The binder in this run covers a patch of beta strands on its target, a DUF1573 domain-containing protein from Psychroflexus, along with the loops that flank them. The surface is largely polar, with lysines, arginines, histidines and threonines surrounding an exposed phenylalanine. The binder is a helical miniprotein of 67 residues. All structures and outcomes here are computed, not measured.

Target sequence: MKNFTFLCFLWFHFITFGQNPEGLSFETSTYDFGIIDSQTKAKAVFKFKNSSNSTIEILKIHGKSHCIKIDSSSLRTYAPKEGGEILISYNTSCKGPIRRTVSVFTSQKEHTITLKLIGKVSE

Starting binder: GLKEIVDYLEDVKSREPSEDEPKDYPETIKQHLEYYGFTKDSTKEEVENADLSEENKKYLKKILDLA

Predicted complex (target, then binder):
């Protein structure tokens, strides 16, 4: 009876899980630089994992500008459960408030991932 | 999501212009519309009739207004 009950719990668990509808799961979607100055190497790292049961491709990352550089190494496919990171650098010659968004376009239709950079560059 | 982009675009539009503001405001609109299969010339009816979530239709129509 104990082994049968244990197997029933495992069987029920397998039966009830479906594919995870979430795609790339980010540890955080907002990076706060705080108050930084022109001497700071302002680099944000957005760590993620493909939490789905499907291969996902990062097709494009939109948001580069004079103030924002985005490392293109993340523009590839990610297998189920594979981790990755998006590296974004902020140009500290751009003084004042940091209020930026970066959009991650994936092969997972209907889902735009938005990353945010906040902070302030002081004189 | 598209809500955060709408919030961003409305915020950028409400601030005074500066040298450090993103000059890619029209490009941001273009890229988000194109990802969902639209252009700046698309109609709200076309968005409403698309096979998309009601949330995404709502915010895509707002992006069209900002175009």
């Amino acid at each position: 009876m104990k082994n049968f009950t244990f197997l029933c719990f495992l069987w029920f668990h397998f039966i009830t899980f479906g594919q995870n509808p979430e795609g790339l799961s980010f540890e955080t979607s907002t990076y706060d630089f705080g108050i930084i100055d022109s001497q700071t190497k302002a680099k944000a790292v957005f760590k993620f994992k493909n939490s789905s049961n499907s291969t996902i491709e990062i097709l494009k990352i939109h948001g580069k500008s004079h103030c924002i550089k985005i490392d293109s190494s993340s523009l590839r496919t990610y297998a189920p459960k594979e981790g990755g990171e998006i590296l974004i650098s902020y140009n500290t010659s751009c003084k004042g408030p940091i209020r930026r968004t970066v959009s991650v376009f994936t092969s997972q239709k209907e889902h735009t991932i938005t990353l945010k950079l906040i902070g302030k560059v002081s004189e | 999501g598209l809500k955060e982009i709408v919030d961003y675009l409305e915020d950028v539009k409400s601030r005074e212009p500066s040298e450090d503001e993103p000059k890619d405001y029209p490009e941001t609109i273009k890229q988000h519309l194109e990802y969902y299969g639209f252009t700046k010339d698309s109609t709200k009816e076309e968005v409403e009739n698309a096979d998309l979530s009601e949330e995404n239709k709502k915010y895509l129509k707002k992006i069209l207004d900002l175009a």

At the outset, the binder's first helix lies against the target's Thr101, Thr112 and Thr114. Its second helix crosses the target's Lys60, His62, Ser103 and Phe105, while its Ser53 and Asn56 hydrogen bond to the target's Glu110. Each trial makes one substitution in the baseline, the best binder so far, and is judged against it.

Would you keep or drop a variant with phenylalanine in place of the binder's Arg15?

Prediction: Either way; binding doesn't shift appreciably. Arg15 sits in a loop and rests against the target's Arg99, putting two positive charges together. Phenylalanine removes that pairing but only grazes Arg99, and the binder's Pro22 loses contact with the target's Arg100. Any relief from repulsion may be offset by lost packing. The baseline stays.

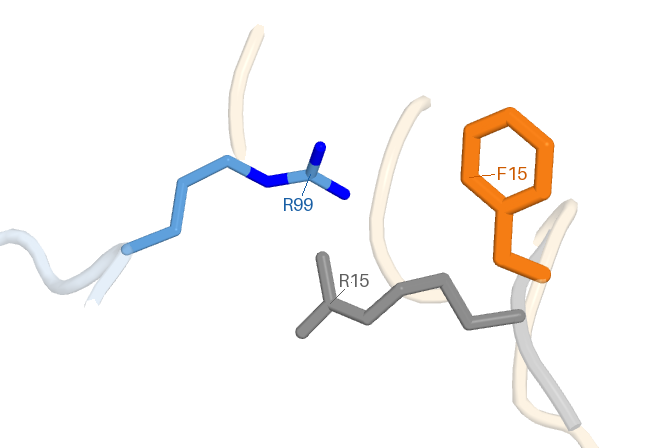
Phenylalanine in place of Arg15 near the target's Arg99, with the old side chain in gray, the new one in orange and the target in blue. Each close-up shows one of several predicted models, with close polar atoms joined by dashes; the text goes by what most predictions agree on, which may be fewer bonds.

Does isoleucine in place of the binder's Lys23 weaken or strengthen its grip?

Prediction: It strengthens it. Lys23, in the second helix, has no lasting contact with the target, whereas isoleucine packs against the target's Arg100. An arginine's long side chain offers some nonpolar surface, and its charge plausibly makes it a poor neighbour for lysine.

Pro22 gives up its own contact with Arg100, but other binder residues gain. Arg15 hydrogen bonds to the backbone of the target's Arg99, Glu19 forms a salt bridge with that arginine, and Glu21 bonds to the target's Ser65. The Ile23 variant becomes the baseline.

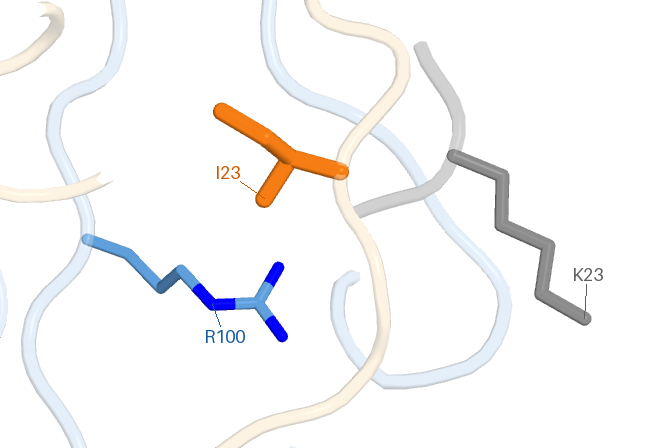
Isoleucine in place of Lys23, beside the target's Arg100.

Does proline in place of the binder's Glu16 favour binding or disfavour it?

Prediction: Neither, it seems. Neither residue engages the target from this loop position. The neighbouring Arg15 loses its hydrogen bond to the backbone of the target's Arg99 at no evident cost, so that bond appears dispensable. Glu16 stays.

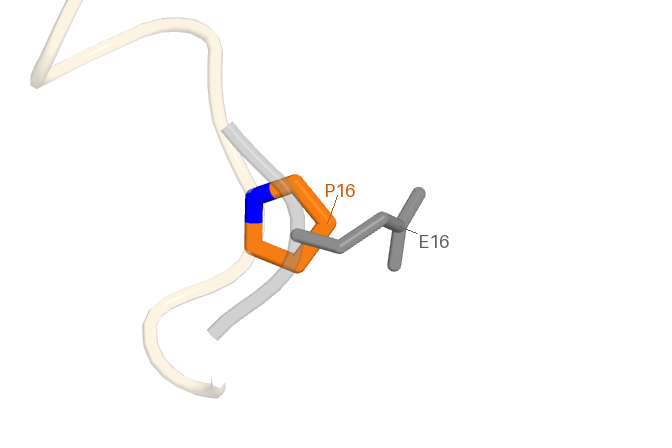
Proline in place of Glu16, with no target residue near enough to be drawn.

Is arginine in place of the binder's Gln31 harmful or helpful?

Prediction: Very harmful, apparently. From the second helix, Gln31 hydrogen bonds to the target's Lys60 and packs against Lys60, His62 and Phase105's ring. With arginine, no reliable bound arrangement emerges, leaving no new contacts to inspect. A likely reason is that glutamine's neutral amide can accept a hydrogen bond from lysine, while arginine brings extra bulk and a repelling charge. Gln31 stays.

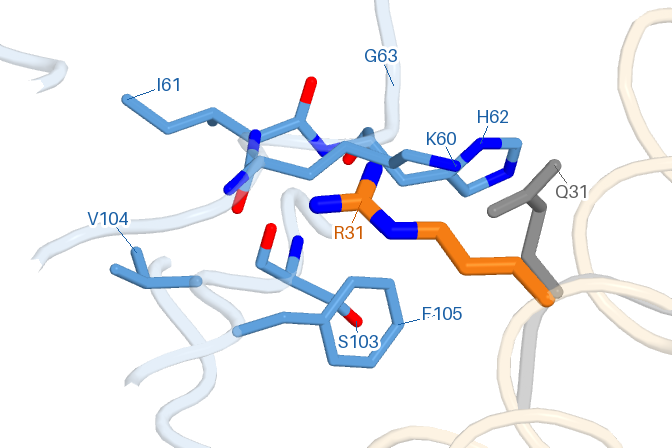
Arginine in place of Gln31, overlaid on the earlier pose near the target's Lys60, His62 and Phe105.

Would you keep or drop glutamine in place of the binder's His32?

Prediction: Drop it; binding suffers badly. His32, also in the second helix, hydrogen bonds to the target's Ser103 and packs against both Ser103 and Phe105. Glutamine preserves the bond and the Phe105 contact but no longer packs on Ser103.

Farther away, the binder's Arg15 and Glu19 lose their bonds to the target's Arg99, and Glu21 lets go of Ser65. New contacts from the binder's Asp11 to Arg99 and Glu27 to His62 do not compensate. Histidine's flat ring may seat the helix in a way a flexible amide cannot, though the small local change hardly explains so large a drop.

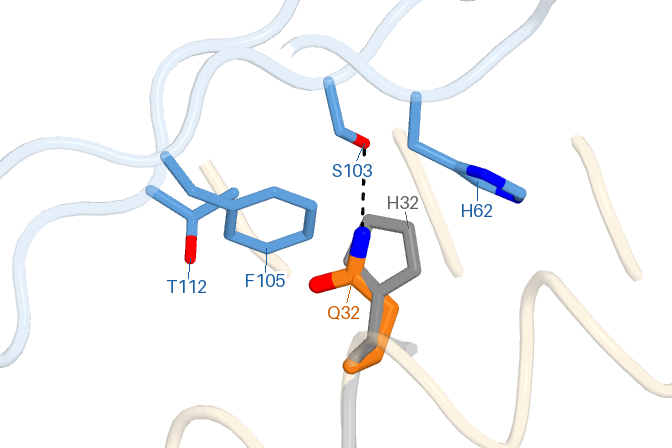
Glutamine in place of His32, with the target's His62, Ser103, Phe105 and Thr112.

Does isoleucine in place of the binder's Tyr36 weaken or strengthen its hold?

Prediction: It weakens it greatly. Tyr36 reaches from the second helix to pack on the target's Glu110, hydrogen bonding to the backbone of Glu110 and Thr112 and to the Thr112 side chain. Isoleucine, shorter and without a polar tip, merely leans on the target's Lys109.

The binder shifts, gaining backbone bonds to the target's Arg99 while its Glu4 and Tyr8 come away from the target's Thr114 and Thr101. This suggests that tyrosine's reach and bonding help position the whole binder. Tyr36 stays.

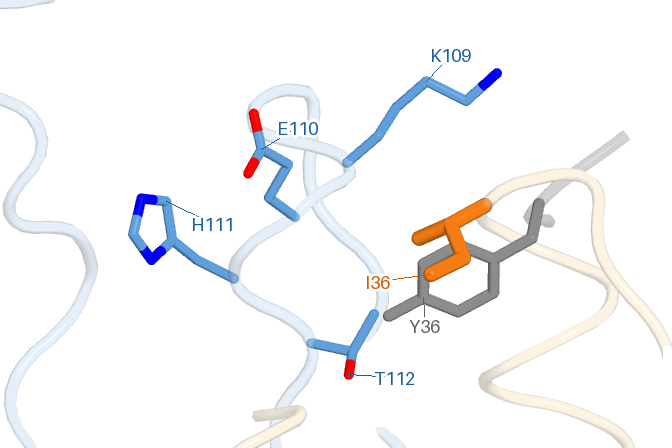
Isoleucine in place of Tyr36, beside the target's Lys109, Glu110, His111 and Thr112.

Does lysine in place of the binder's Gln31 favour binding or disfavour it?

Prediction: It strongly disfavours it. The glutamine's hydrogen bond to the target's Lys60 and its surrounding packing give way to a complex that cannot be modelled with confidence. Lysine is slimmer than arginine yet fares similarly, which points toward their shared positive charge, although both are also longer than glutamine. The baseline is unchanged.

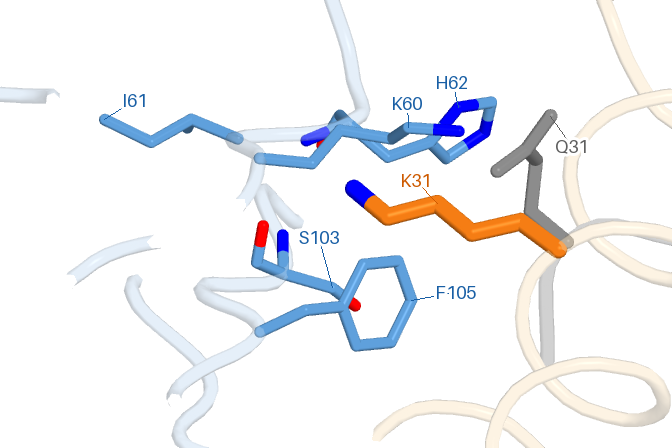
Lysine in place of Gln31, overlaid on the earlier pose near the target's Lys60, His62 and Phe105.

Is leucine in place of the binder's Asp20 harmful or helpful?

Prediction: Harmful, apparently. Asp20, early in the second helix, forms a salt bridge with the target's Arg99. Leucine only brushes the target's Arg99 and Ile118, and the binder moves. Its Glu4 gains bonds to the target's Thr114 and Lys116, but its Tyr8 leaves Thr101. An acid probably suits this arginine-rich edge better than a hydrocarbon does. Asp20 stays.

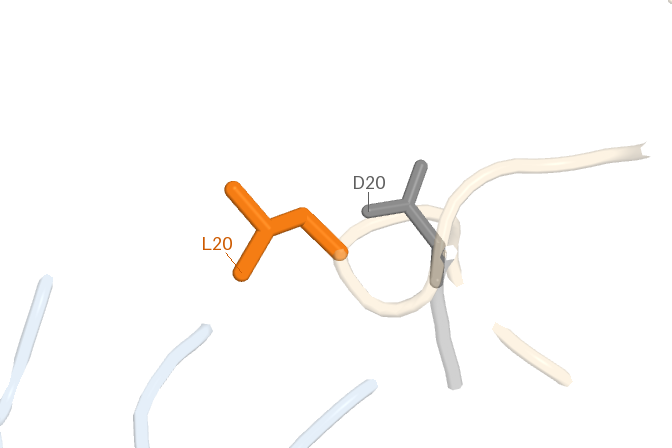
Leucine in place of Asp20, with the old binder overlaid on the new pose and no target residue close enough to show.

Would you keep or drop glutamine in place of the binder's Leu2?

Prediction: Drop it; binding suffers. Both residues make only glancing contact with the target's Thr112. The visible loss is next door, where the binder's Gly1 no longer forms a backbone-to-backbone hydrogen bond with Thr112. Leucine may steady the start of the first helix and so help indirectly.

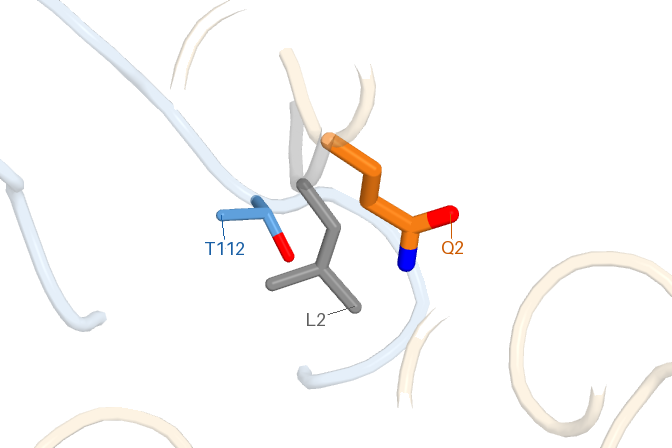
Glutamine in place of Leu2, near the target's Thr112.

Does tyrosine in place of the binder's Asn56 weaken or strengthen its grip?

Prediction: It weakens it. Asn56, in the fourth helix, hydrogen bonds to the backbone of the target's Glu110. Tyrosine retains that bond and adds packing against Glu110. However, the binder's Arg15 and Glu19 lose their bonds to the target's Arg99, and its Gln31 comes off Phe105. The larger ring may disturb the overall fit, but the local contacts do not account for the decline. Asn56 stays.

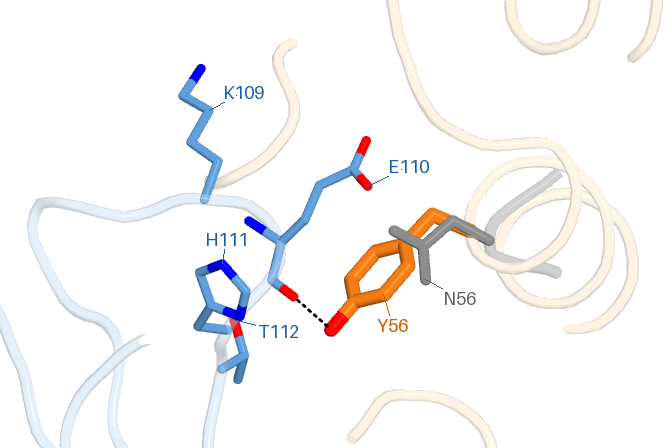
Tyrosine in place of Asn56, beside the target's loop from Lys109 to Thr112.

Does aspartate in place of the binder's Glu19 favour binding or disfavour it?

Prediction: Neither, it seems. Glu19, in the second helix, has a salt bridge to the target's Arg99. Aspartate carries the same charge on a shorter arm and makes no sustained contact. The bridge therefore looks expendable, perhaps because the binder's Asp20 also pairs with Arg99 in this baseline. Glu19 stays.

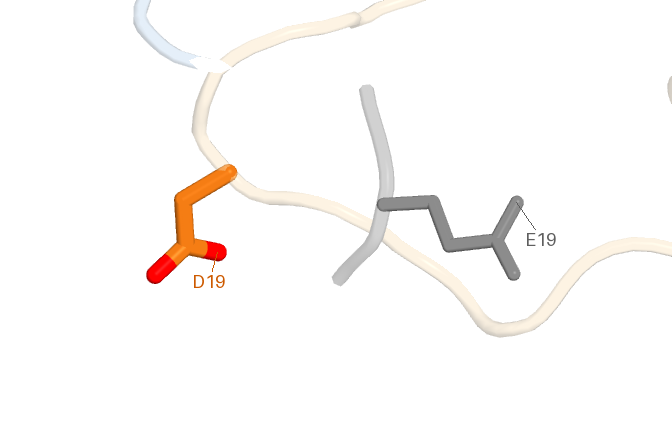
Aspartate in place of Glu19, with the old binder overlaid on the new pose and no target residue within drawing range.

Is leucine in place of the binder's Glu21 harmful or helpful?

Prediction: Very harmful, apparently. Glu21 ties the second helix to a target loop, hydrogen bonding to Ser65 and the backbone of His66 and Cys67, and it also forms a salt bridge with the target's Arg100. Leucine's side chain can make none of these bonds, and only a backbone link to the target's Arg99 replaces them.

The binder slides, its Glu19 and Ile23 bonding to Arg99 through their backbones while its Tyr8 leaves the target's Thr101. A carboxylate between the loop and Arg100 seems to act as an anchor. Glu21 stays.

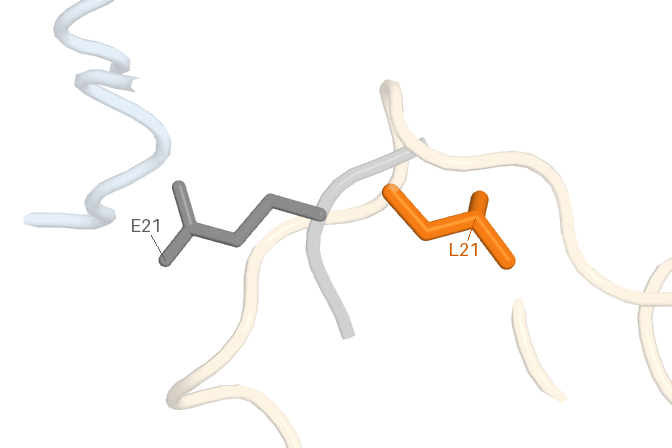
Leucine in place of Glu21, with the old binder overlaid on the new pose and no target residue near enough to appear.

Would you keep or drop phenylalanine in place of the binder's Tyr35?

Prediction: Keep it; binding improves. Tyr35, in the second helix, packs on the target's Phe105 and hydrogen bonds to the backbone of Thr106, Gln108 and His111. Phenylalanine lacks the hydroxyl and gives up those bonds, packing instead against both Phe105 and the target's Lys109.

The gain comes even though the binder's Arg15 and Glu19 lose bonds to the target's Arg99 and its Gln31 leaves Phe105. Burying a hydroxyl means stripping away its water, and here the bonds may not repay that cost. The Phe35 variant becomes the baseline.

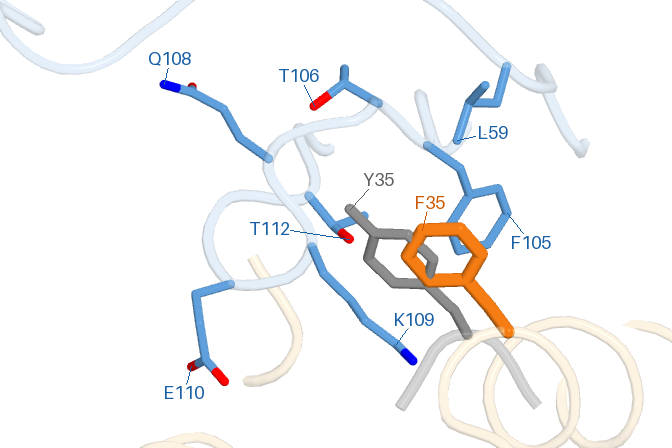
Phenylalanine in place of Tyr35, among the target's Leu59, Phe105, Thr106, Gln108 and Lys109.

Does glutamine in place of the binder's Pro22 weaken or strengthen its hold?

Prediction: It strengthens it. Pro22 rests on the target's His66, while glutamine has no consistent target contact. The gains appear at the binder's Asp20, which now hydrogen bonds to the target's Ser65 and His66 and forms a salt bridge with Arg100. Removing proline's rigid ring may free this part of the second helix to present Asp20 to the loop. The binder's His32 loses its packing on the target's Ser103, so that contact is evidently not essential by itself. The Gln22 variant becomes the baseline.

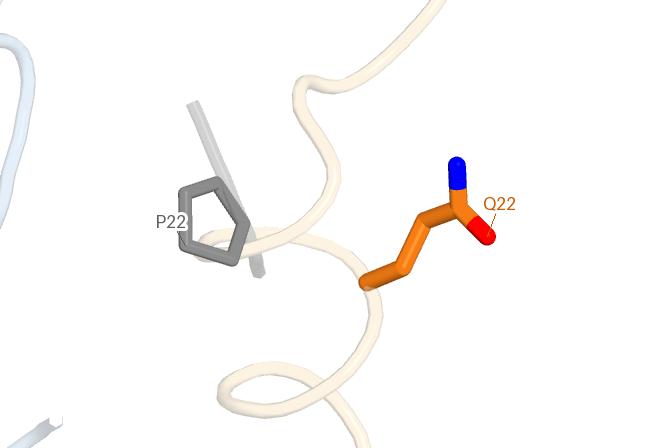
Glutamine in place of Pro22, with the old binder overlaid on the new pose and no target residue close enough to draw.

Does lysine in place of the binder's Tyr36 favour binding or disfavour it?

Prediction: It disfavours it. In this baseline, Tyr36 packs on the target's Lys109 and hydrogen bonds to its backbone and to Thr112. Lysine makes both bonds and adds one to the backbone of the target's Glu110, but loses the packing.

The binder's Leu52 also leaves Lys109, and new contacts from its Leu2, Asp20 and Gln31 do not make up the difference. Together with the isoleucine result, this suggests that the position needs both a broad ring and a polar tip. Tyr36 stays.

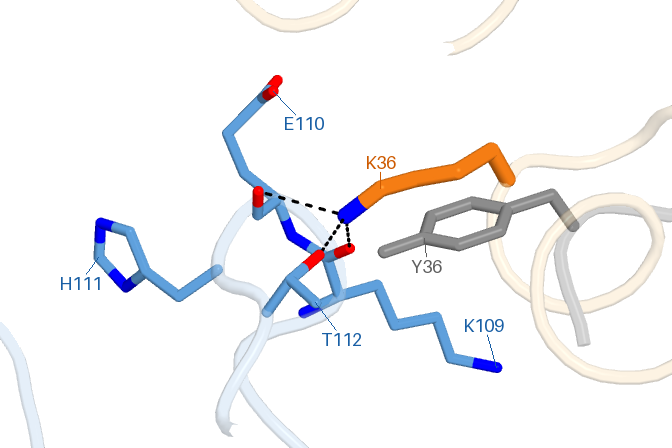
Lysine in place of Tyr36, beside the target's Lys109, Glu110, His111 and Thr112.

Is tyrosine in place of the binder's Phe35 harmful or helpful?

Prediction: Harmful, apparently. Restoring the hydroxyl adds a hydrogen bond to the backbone of the target's Thr106, and the binder's Gln31 regains contact with Phe105. The ring still packs on Phe105, but both it and the binder's Leu52 lose contact with the target's Lys109. Phenylalanine is thus preferred with either proline or glutamine at position 22, plausibly because of its packing against Lys109. Phe35 stays.

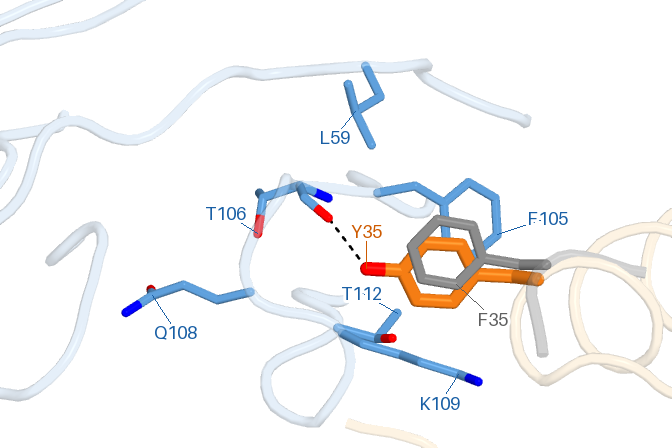
Tyrosine in place of Phe35, among the target's Leu59, Phe105, Thr106, Gln108 and Lys109.

The best design carries glutamine in place of Pro22, isoleucine in place of Lys23 and phenylalanine in place of Tyr35. It is predicted to bind far better than the starting design, and its interface is modelled with confidence.

Final binder: GLKEIVDYLEDVKSREPSEDEQIDYPETIKQHLEFYGFTKDSTKEEVENADLSEENKKYLKKILDLA

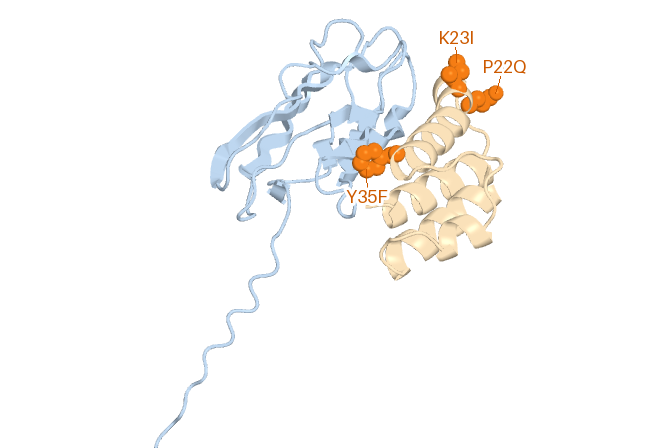
The final complex, with the target in pale blue, the binder in pale orange and the side chains that differ from the start as orange spheres.

The predictions favour an interface carried by the binder's second helix. It wants a neutral amide at position 31 facing the target's Lys60, histidine at 32 against Ser103 and Phe105, and a plain aromatic ring at 35 between Phe105 and Lys109. At 36, tyrosine both packs on the target's Lys109 and bonds to Thr112.

Near the start of that helix, the predictions favour acids at 20 and 21, with Asp20 meeting the target's Ser65, His66 and Arg100 in the final model. Glutamine does better than proline at 22, and isoleucine better than lysine at 23. Leu2 and the compact Asn56 are worth retaining, while positions 15, 16 and 19 tolerate the substitutions tried. The changes to avoid are a positive charge at 31, leucine in place of the acids at 20 or 21, loss of the ring at 32 or 36, and a hydroxyl on the ring at 35.